# Reviewing a minibinder against the copper chaperone PCu(A)C

An arginine on a strand near the C-terminus stands out in this site on PCu(A)C, a copper chaperone from Pseudomonadota. The starting design, a helical minibinder of 78 residues, surrounds it with both acidic and nonpolar groups. All structures and outcomes here come from computation, and no affinity has been measured.

Target sequence: MKTTRQLFAALALAAMATTAAHAAGDHGAGHDHKPQHGGIVAEANDMDYELVAKPDTLTLHLRDHGKPAKTEGVSAKLTLLNGTEKSEALLTPAGEGKLEAKGAFKVAPGTKVVALVTLPGKKAANVRFAVK

Starting design: DEDRDFFLRVPRLFRREFLNYVRRGNFRAALRFLDDNGPDYLQYFGAADEDEDYYRLLRRFFRTLKRIARRLAAAAAQ

Modelled complex:
């Protein structure tokens, strides 16, 4: 009885924490870079990342000032988020400016992706994408 | 705004799953669920500078649920 009441009160406080989300709403675009491979483009640490997400392949293109970046020693861990479900993939060099993993991936409109990109001699980059 | 919709939906889904564990009295599973899954959602929102408010609020949300789960687990073990 007493423990259940305390739990509901605490969950109400957690619910109030989520209501401030609309205060951080529309950001105005910092994403004016166009896709070159039909993917989703995101910028981090002065690099452009383009994610091409297919059910059998995840491809991450890295561009440094519009040119393919070097991928030697570069890797990316991608986490795919679908509601409370998640899956992970390790993308490794697969050509000029490209990291790739083959497999079976749940990719649908609304899937959120966060990529942790490890770049030699640089801070790790956290890059996010929303599948359309 | 997809991020706003995702931010609002994720806490509701996590609360639902958390309450399912709590109602069954499995407080350790509730804590594991939060520890196993919360950080990935925080990483998503922490990846963009413009979403700092979402990140801080979601971080507080998970911290609060974990605190509740730890207290419930401790009370059940007495």
């Amino acid at each position: 009885m007493k423990t259940t009441r305390q739990l509901f009160a605490a969950l109400a406080l957690a619910a109030m924490a989520t209501t401030a989300a609309h205060a951080a709403g529309d950001h105005g675009a910092g994403h004016d870079h166009k896709p070159q491979h039909g993917g989703i483009v995101a910028e981090a640490n002065d690099m452009d990342y383009e994610l091409v997400a297919k059910p059998d392949t995840l491809t991450l293109h890295l561009r440094d000032h519009g040119k393919p970046a070097k991928t030697e020693g570069v890797s990316a861990k991608l986490t795919l988020l679908n509601g409370t479900e998640k899956s992970e993939a390790l993308l490794t060099p697969a050509g000029e400016g490209k990291l790739e993993a083959k497999g079976a991936f749940k990719v649908a409109p609304g899937t959120k992706v966060v990529a942790l990109v490890t770049l030699p001699g640089k801070k790790a980059a956290n890059v996010r994408f929303a599948v359309k | 705004d997809e991020d706003r919709d995702f931010f609002l939906r994720v806490p509701r889904l996590f609360r639902r799953e958390f309450l399912n564990y709590v109602r069954r009295g499995n407080f350790r599973a509730a804590l594991r669920f939060l520890d196993d899954n919360g950080p990935d959602y925080l990483q998503y929102f922490g990846a963009a500078d413009e979403d700092e408010d979402y990140y801080r609020l979601l971080r507080r949300f998970f911290r609060t649920l974990k605190r509740i789960a730890r207290r419930l687990a401790a009370a059940a073990a007495q």

That arginine, target Arg128, forms salt bridges with binder Asp3 and Asp51. The binder's second helix lies across the target's strands, placing Tyr41 against target Leu81 and Tyr44 against target Lys112, Val113, Val114 and Arg128. Each mutant is made from the best design so far and compared with it.

## Tyr41Phe

The Tyr41Phe mutant is a poorer predicted binder. Either ring rests against target Leu81, but phenylalanine lacks the hydroxyl and loses the hydrogen bond to the backbone of target Gly83. That polar link probably adds something that packing alone cannot, and Tyr41 stays.

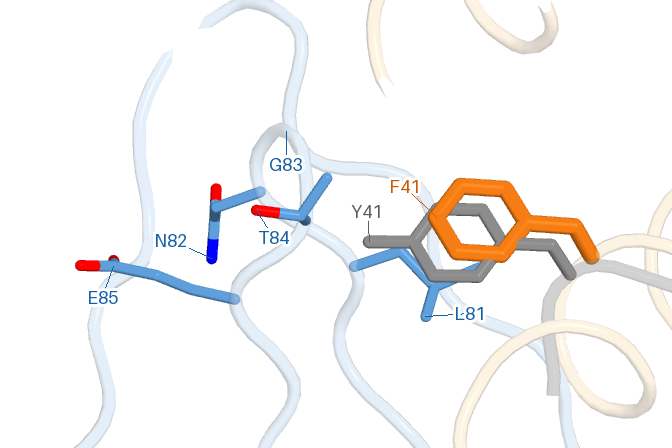
Tyr41Phe beside target Leu81, Gly83 and Thr84, with the old side chain gray, the new one orange and target residues blue. These views use one predicted model apiece and draw its polar contacts as dashes; the text follows the consensus of the predictions, so the two can differ.

## Tyr44Trp and Ala47Gln

With Tyr44Trp and Ala47Gln, predicted binding is greatly reduced. Both original residues sit on the second helix and touch target Arg128, with Ala47 also meeting target Asn126 and Val127. The mutant cannot be placed reliably, so its contacts are unknown. The larger side chains may not fit against the strands, though neither can be blamed alone. Both swaps are dropped.

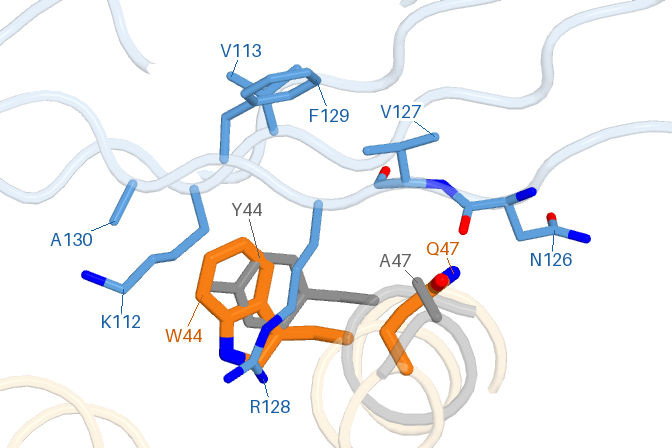
Tyr44Trp and Ala47Gln with target Lys112, Val113 and Asn126 through Ala130.

## Tyr44Gln and Ala47Asn

Pairing Tyr44Gln with Ala47Asn is computed to be strongly unfavorable. Again, no dependable binding geometry emerges. Glutamine gives up the ring that covers target Val113 and Val114, while asparagine puts a larger, polar group in alanine's place. Either could disrupt the packing, and the starting design stands.

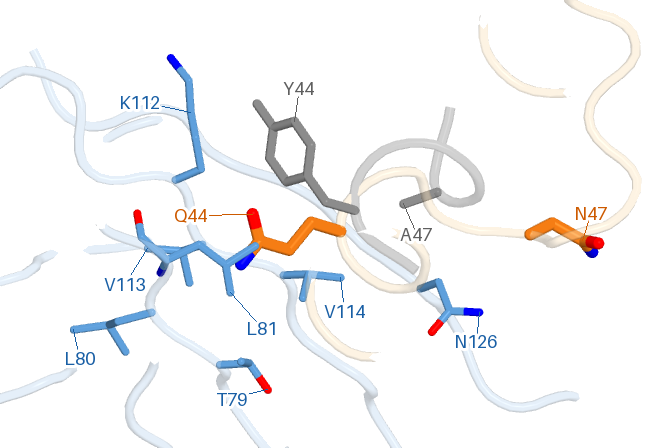
Tyr44Gln and Ala47Asn laid onto the earlier design's pose, near target Leu81, Lys112, Val114 and Asn126.

## Pro11Gln and Asp40Gly

Pro11Gln and Asp40Gly together give a much better predicted binder. Position 11, in the first helix, has no stable target contact before or after, although replacing proline may steady the helix. In the second helix, Asp40 touches target Thr79 and pairs with target Lys86, but also lies near the like charge of target Glu88. Glycine only grazes target Leu81 and Val114.

The binder shifts: its Leu13 and Glu17 reach target Thr84, and its Tyr44 trades target Val113 for Leu81. Removing bulk and repulsion may outweigh the lost salt bridge, but the effects of the swaps cannot be separated. Both are carried forward.

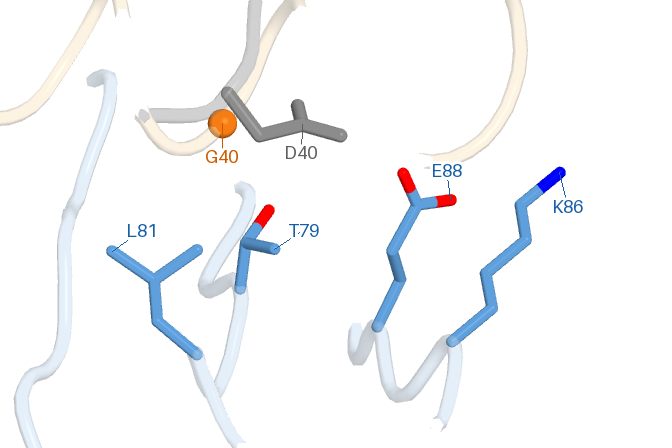
Asp40Gly among target Thr79, Leu81, Lys86 and Glu88.

## Glu17Arg

With Glu17Arg in the first helix, predicted binding is improved. Glutamate simply rests against target Thr84, whereas arginine hydrogen bonds to it. As the binder resettles, its Phe14 meets target Thr84, and its Asn37 touches target Glu85 and bonds to the backbone of target Lys86. Binder Gln43 gives up packing and a backbone hydrogen bond with target Asn126. A long hydrogen bond donor seems to suit this target loop, and Arg17 joins the best design so far.

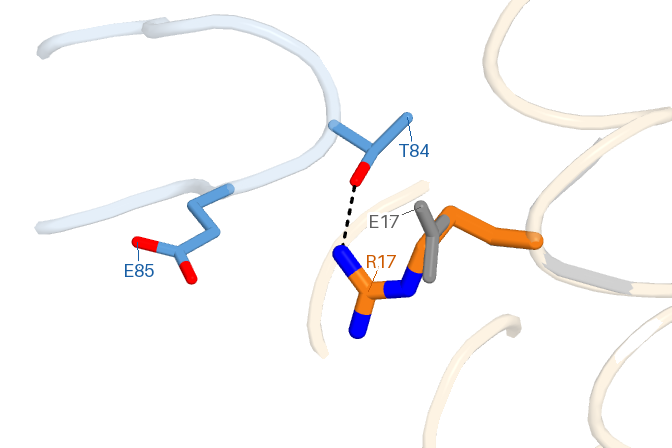
Glu17Arg near target Thr84 and Glu85, with the old binder laid onto the new pose.

## Asp51Phe

The loop swap Asp51Phe is computed to be unfavorable. Phenylalanine lies against target Arg128 but cannot keep the salt bridge, and binder Tyr44 loses its backbone hydrogen bond to the same arginine. An opposite charge appears to serve better here than an aromatic face, so Asp51 remains.

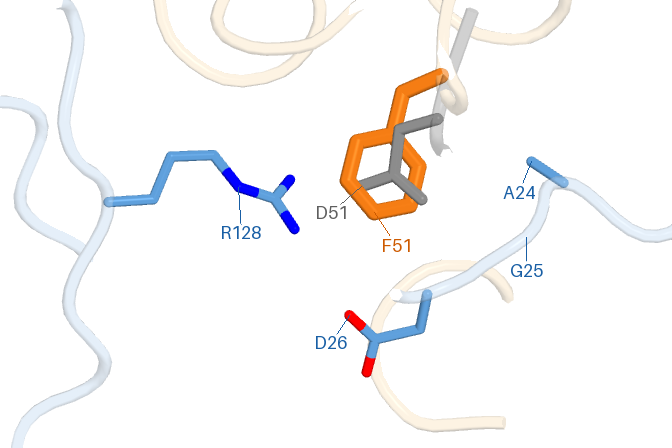
Asp51Phe beside target Arg128 and Ala24 through Asp26.

## Asn37Gly and Ala47Asp

Combining Asn37Gly and Ala47Asp in the second helix makes a much poorer predicted binder. Asn37 lies along target Thr84, Glu85 and Lys86 and bonds to the backbone there, while glycine only brushes Thr84. Aspartate at 47 loses alanine's contact with target Asn126 and Arg128 and gains no salt bridge. The binder moves, and its Tyr41, Gln43 and Tyr44 also lose contacts. Either swap could be unseating the helix, and neither is kept.

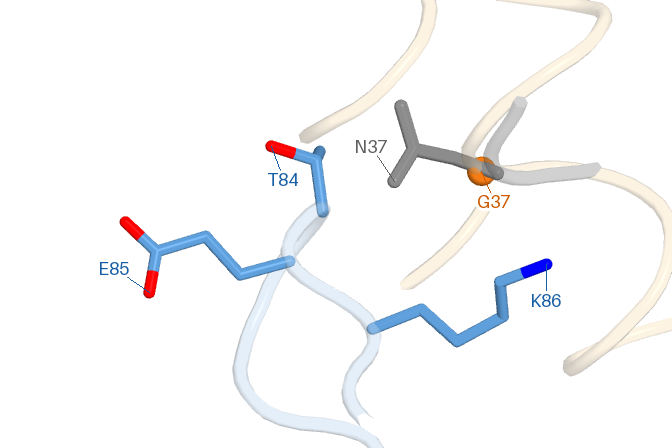
Asn37Gly next to target Thr84, Glu85 and Lys86.

## Gln43Arg and Arg60Lys

Gln43Arg with Arg60Lys sharply reduces predicted binding. In the second helix, Gln43 hydrogen bonds to target Thr79 and Asn126, whereas arginine retains only the contact with target Val114. Binder Asn37 and Tyr41 lose contacts too. Position 60, in the third helix, has no lasting target contact either way, making position 43 the likelier cause, though it is not tested alone. The pair is set aside.

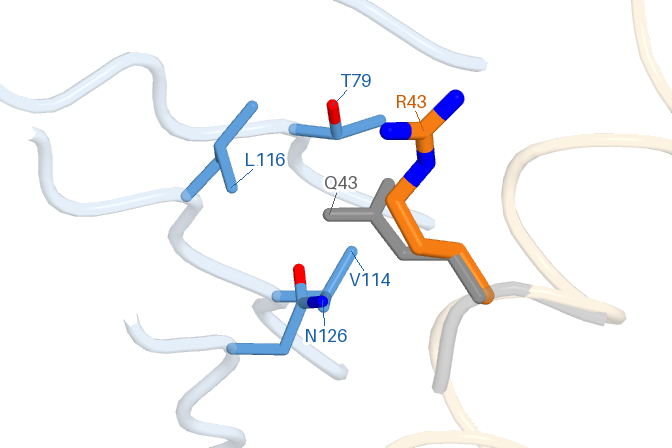
Gln43Arg among target Thr79, Val114, Leu116 and Asn126.

## Gly40Gln and Gln43Tyr

The mutant carrying Gly40Gln and Gln43Tyr is a far poorer predicted binder. Beforehand, Gly40 skims target Thr79, Leu81, Lys86 and Val114, and Gln43 makes its hydrogen bonds a helical turn away. The new complex is too uncertain to read contacts from. Added bulk at either position may hold the helix off the strands, and both swaps are discarded.

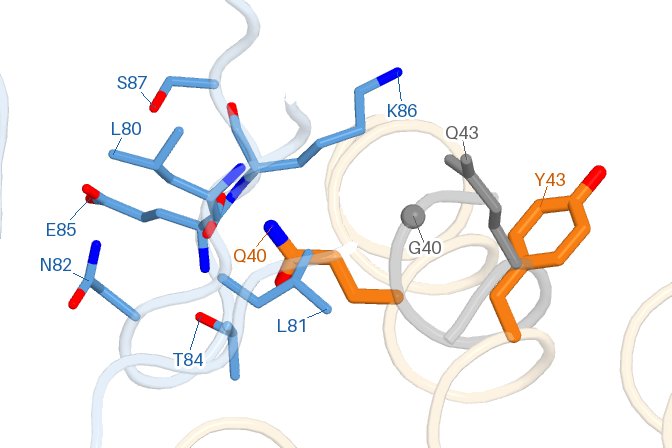
Gly40Gln and Gln43Tyr laid onto the earlier design's pose, near target Leu81, Thr84 and Lys86.

## Arg17Leu and Ile68Val

Arg17Leu plus Ile68Val is computed to be highly unfavorable. Leucine cannot keep arginine's hydrogen bond and hardly reaches target Thr84, while valine, in the third helix, loses contact with target Ala12. The binder shifts, its Gln43 regains contacts with target Asn126, and its Phe14 and Asn37 lose those that arrived with Arg17. This reversal points to position 17 without isolating it. Arg17 and Ile68 both stay.

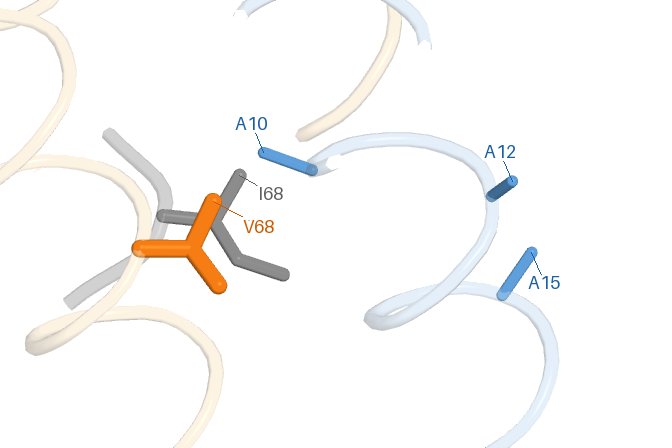
Ile68Val near target Ala10, Ala12 and Ala15.

## Leu65Ile

Leu65Ile leaves predicted binding essentially unchanged. Leucine, in the third helix, touches Met16 in the target's N-terminal helix, and the beta-branched isoleucine makes no consistent contact. That packing seems to contribute little, and the swap is not adopted.

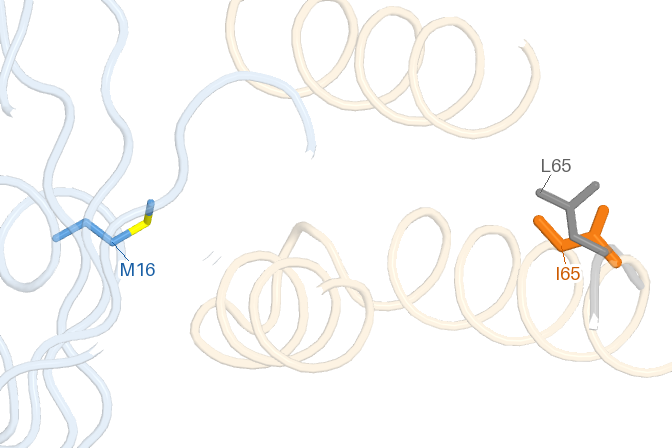
Leu65Ile beside target Met16.

## Ile68Leu

Ile68Leu is computed to be about neutral. The contact with target Ala12 disappears, as it does with valine, which supports the inference that Arg17Leu drives the earlier pair's large drop. The best design so far keeps Ile68.

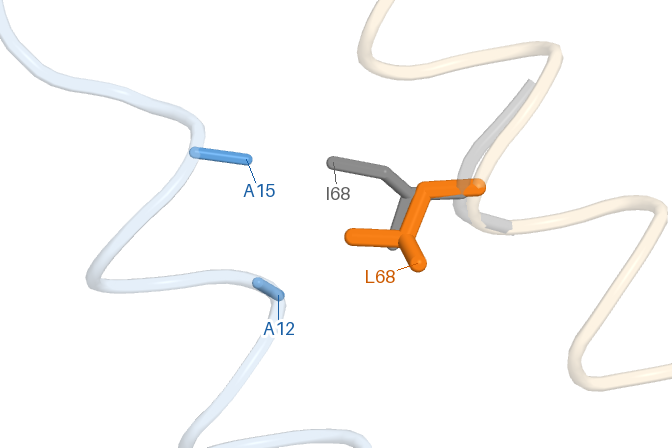
Ile68Leu near target Ala12 and Ala15.

## Ala48Asn

The Ala48Asn mutant is a comparable predicted binder. This loop position goes from grazing target Arg128 to resting against it. The extra contact apparently adds little to a residue already well surrounded, so Ala48 is retained.

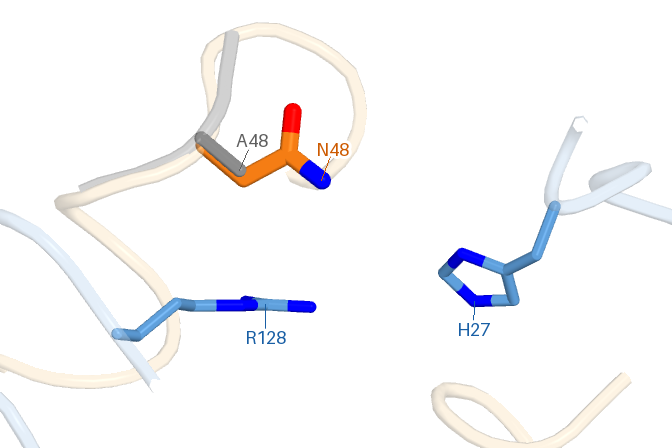
Ala48Asn with target His27 and Arg128.

## Phe7Leu and Ala75Leu

After Phe7Leu and Ala75Leu, predicted binding is about the same. Position 7, in the first helix, loses its contact with target Ala23, and position 75, in the third, has no persistent contact in either form. The binder shifts, but the lost packing looks dispensable. Neither swap is carried forward.

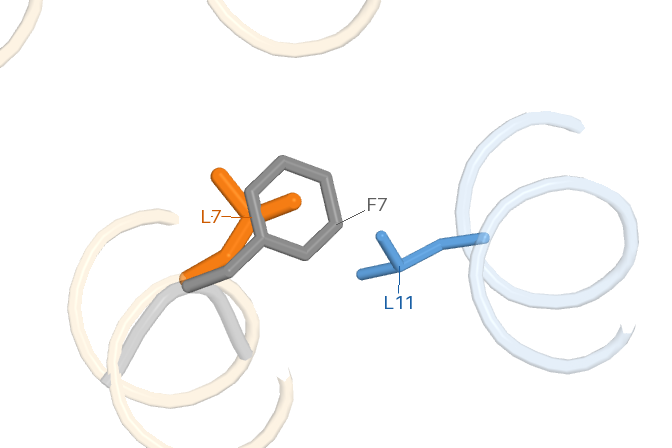
Phe7Leu near target Leu11, with the old binder laid onto the new pose.

## Tyr54Glu

Tyr54Glu makes little difference to predicted binding. The third-helix tyrosine touches target Gly25 and hydrogen bonds to its backbone, whereas glutamate does neither and the binder repositions. The contacts do not explain why this loss is tolerated. Tyr54 remains.

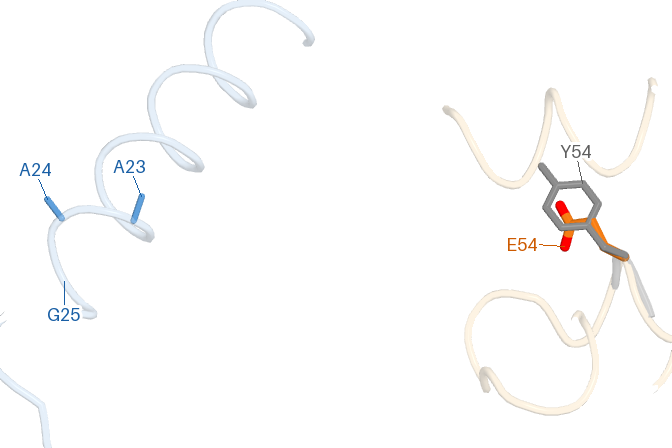
Tyr54Glu beside target Ala23, Ala24 and Gly25.

## Arg24Lys and Leu65Glu

Together, Arg24Lys and Leu65Glu are computed to be roughly neutral. The first helix loses a glancing contact with target Arg5, and position 65 again lets go of target Met16. Tolerance of even a charge here suggests that the target's N-terminal helix offers little hold. The design stays as it is.

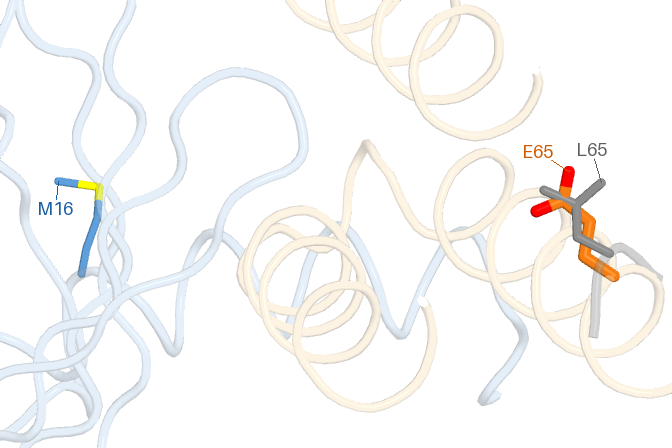
Leu65Glu beside target Met16.

## Tyr41His

With Tyr41His, predicted binding is reduced. Histidine keeps the packing against target Leu81 and Thr84 and the backbone bond to Gly83, but loses the one to Glu85. Binder Arg17 gains a salt bridge with target Glu85, while binder Asn37 loses touch with that residue and binder Gln43 loses its bond to target Thr79. Taken with the phenylalanine result, this suggests that tyrosine's hydroxyl and reach both matter. Tyr41 is kept.

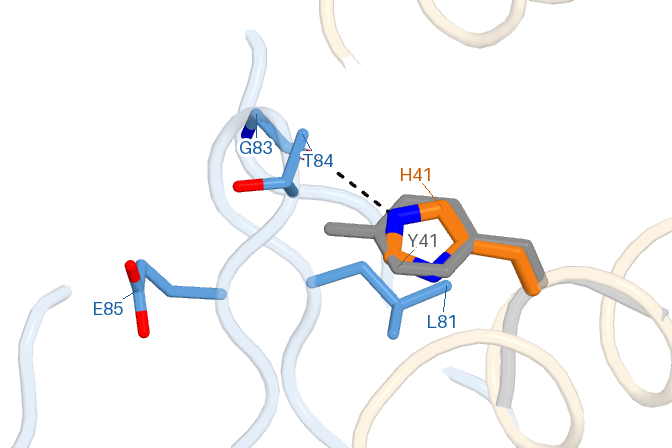
Tyr41His among target Leu81, Gly83, Thr84 and Glu85, with the old binder laid onto the new pose.

## Leu57Tyr

Leu57Tyr yields a similar predicted binder. Leucine, in the third helix, meets target Ala23, while tyrosine finds no regular partner in the shifted complex. As with binder Phe7, contact with this target loop seems optional. The swap is not taken up.

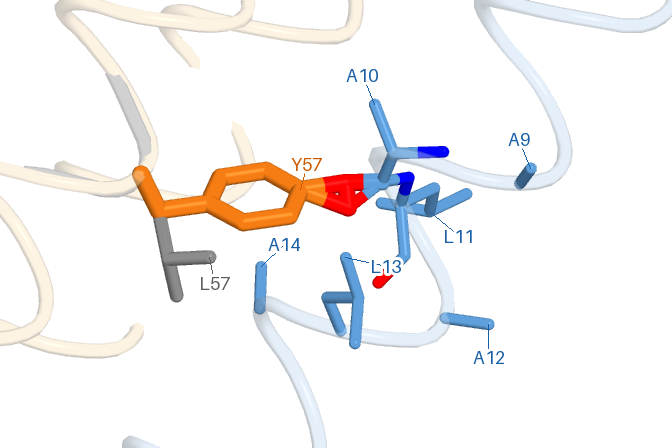
Leu57Tyr with target Ala9 through Ala14, the old binder laid onto the new pose.

## Phe33Trp and Asp36Glu

With Phe33Trp and Asp36Glu in the second helix, predicted binding is greatly reduced. Tryptophan still meets target Thr84, but glutamate loses the backbone hydrogen bond with target Lys86 and scarcely contacts it. Binder Gln43 also loses its bond to target Thr79, and binder Tyr44 leaves target Val113. Either larger side chain may disturb the fit along the helix, and both swaps are dropped.

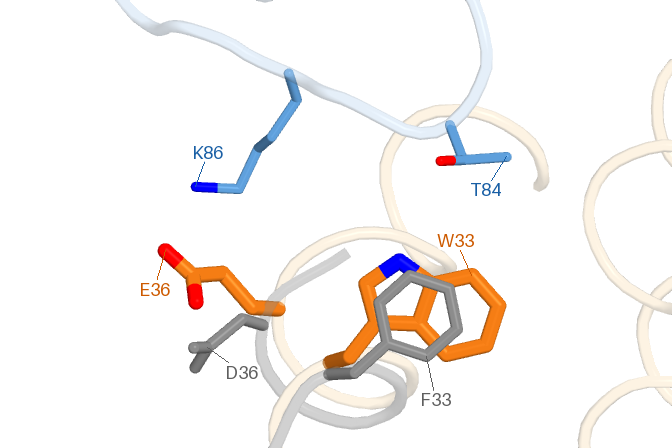
Phe33Trp and Asp36Glu beside target Thr84 and Lys86.

## The design with Pro11Gln, Glu17Arg and Asp40Gly

The best design overall carries Pro11Gln, Glu17Arg and Asp40Gly. It is a much better predicted binder than the start, and its interface is modelled with confidence.

Final design: DEDRDFFLRVQRLFRRRFLNYVRRGNFRAALRFLDDNGPGYLQYFGAADEDEDYYRLLRRFFRTLKRIARRLAAAAAQ

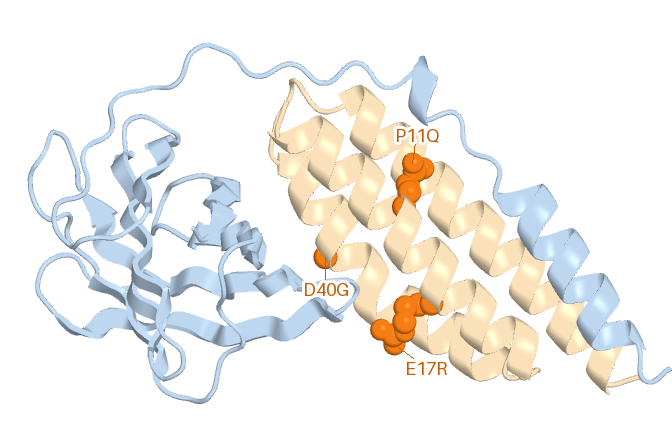
The final complex, with the target pale blue, the binder pale orange and the changes Pro11Gln, Glu17Arg and Asp40Gly as orange spheres.

## What this target wants from a binder

The predictions favor a helix seated closely on the target's strands and hydrogen bonded around the target's Thr84 loop. On the binder, single swaps support tyrosine at 41 for packing and backbone bonds, arginine at 17 as a donor to target Thr84, and aspartate at 51 opposite target Arg128.

Paired swaps give less certain support for binder Tyr44 over the target's valines, small residues at 40 and 47, and hydrogen bonding amides at 37 and 43. They also favor keeping binder Phe33 and Asp36, along with Gln11, which arrives with Gly40.

The predictions argue against adding bulk to the contact face of the second helix, removing its hydrogen bonds, or, more tentatively, placing an acid near target Glu88. The tested contacts with the target's N-terminal helix and following loop can mostly be lost at little predicted cost, so the strands and the Thr84 loop deserve priority.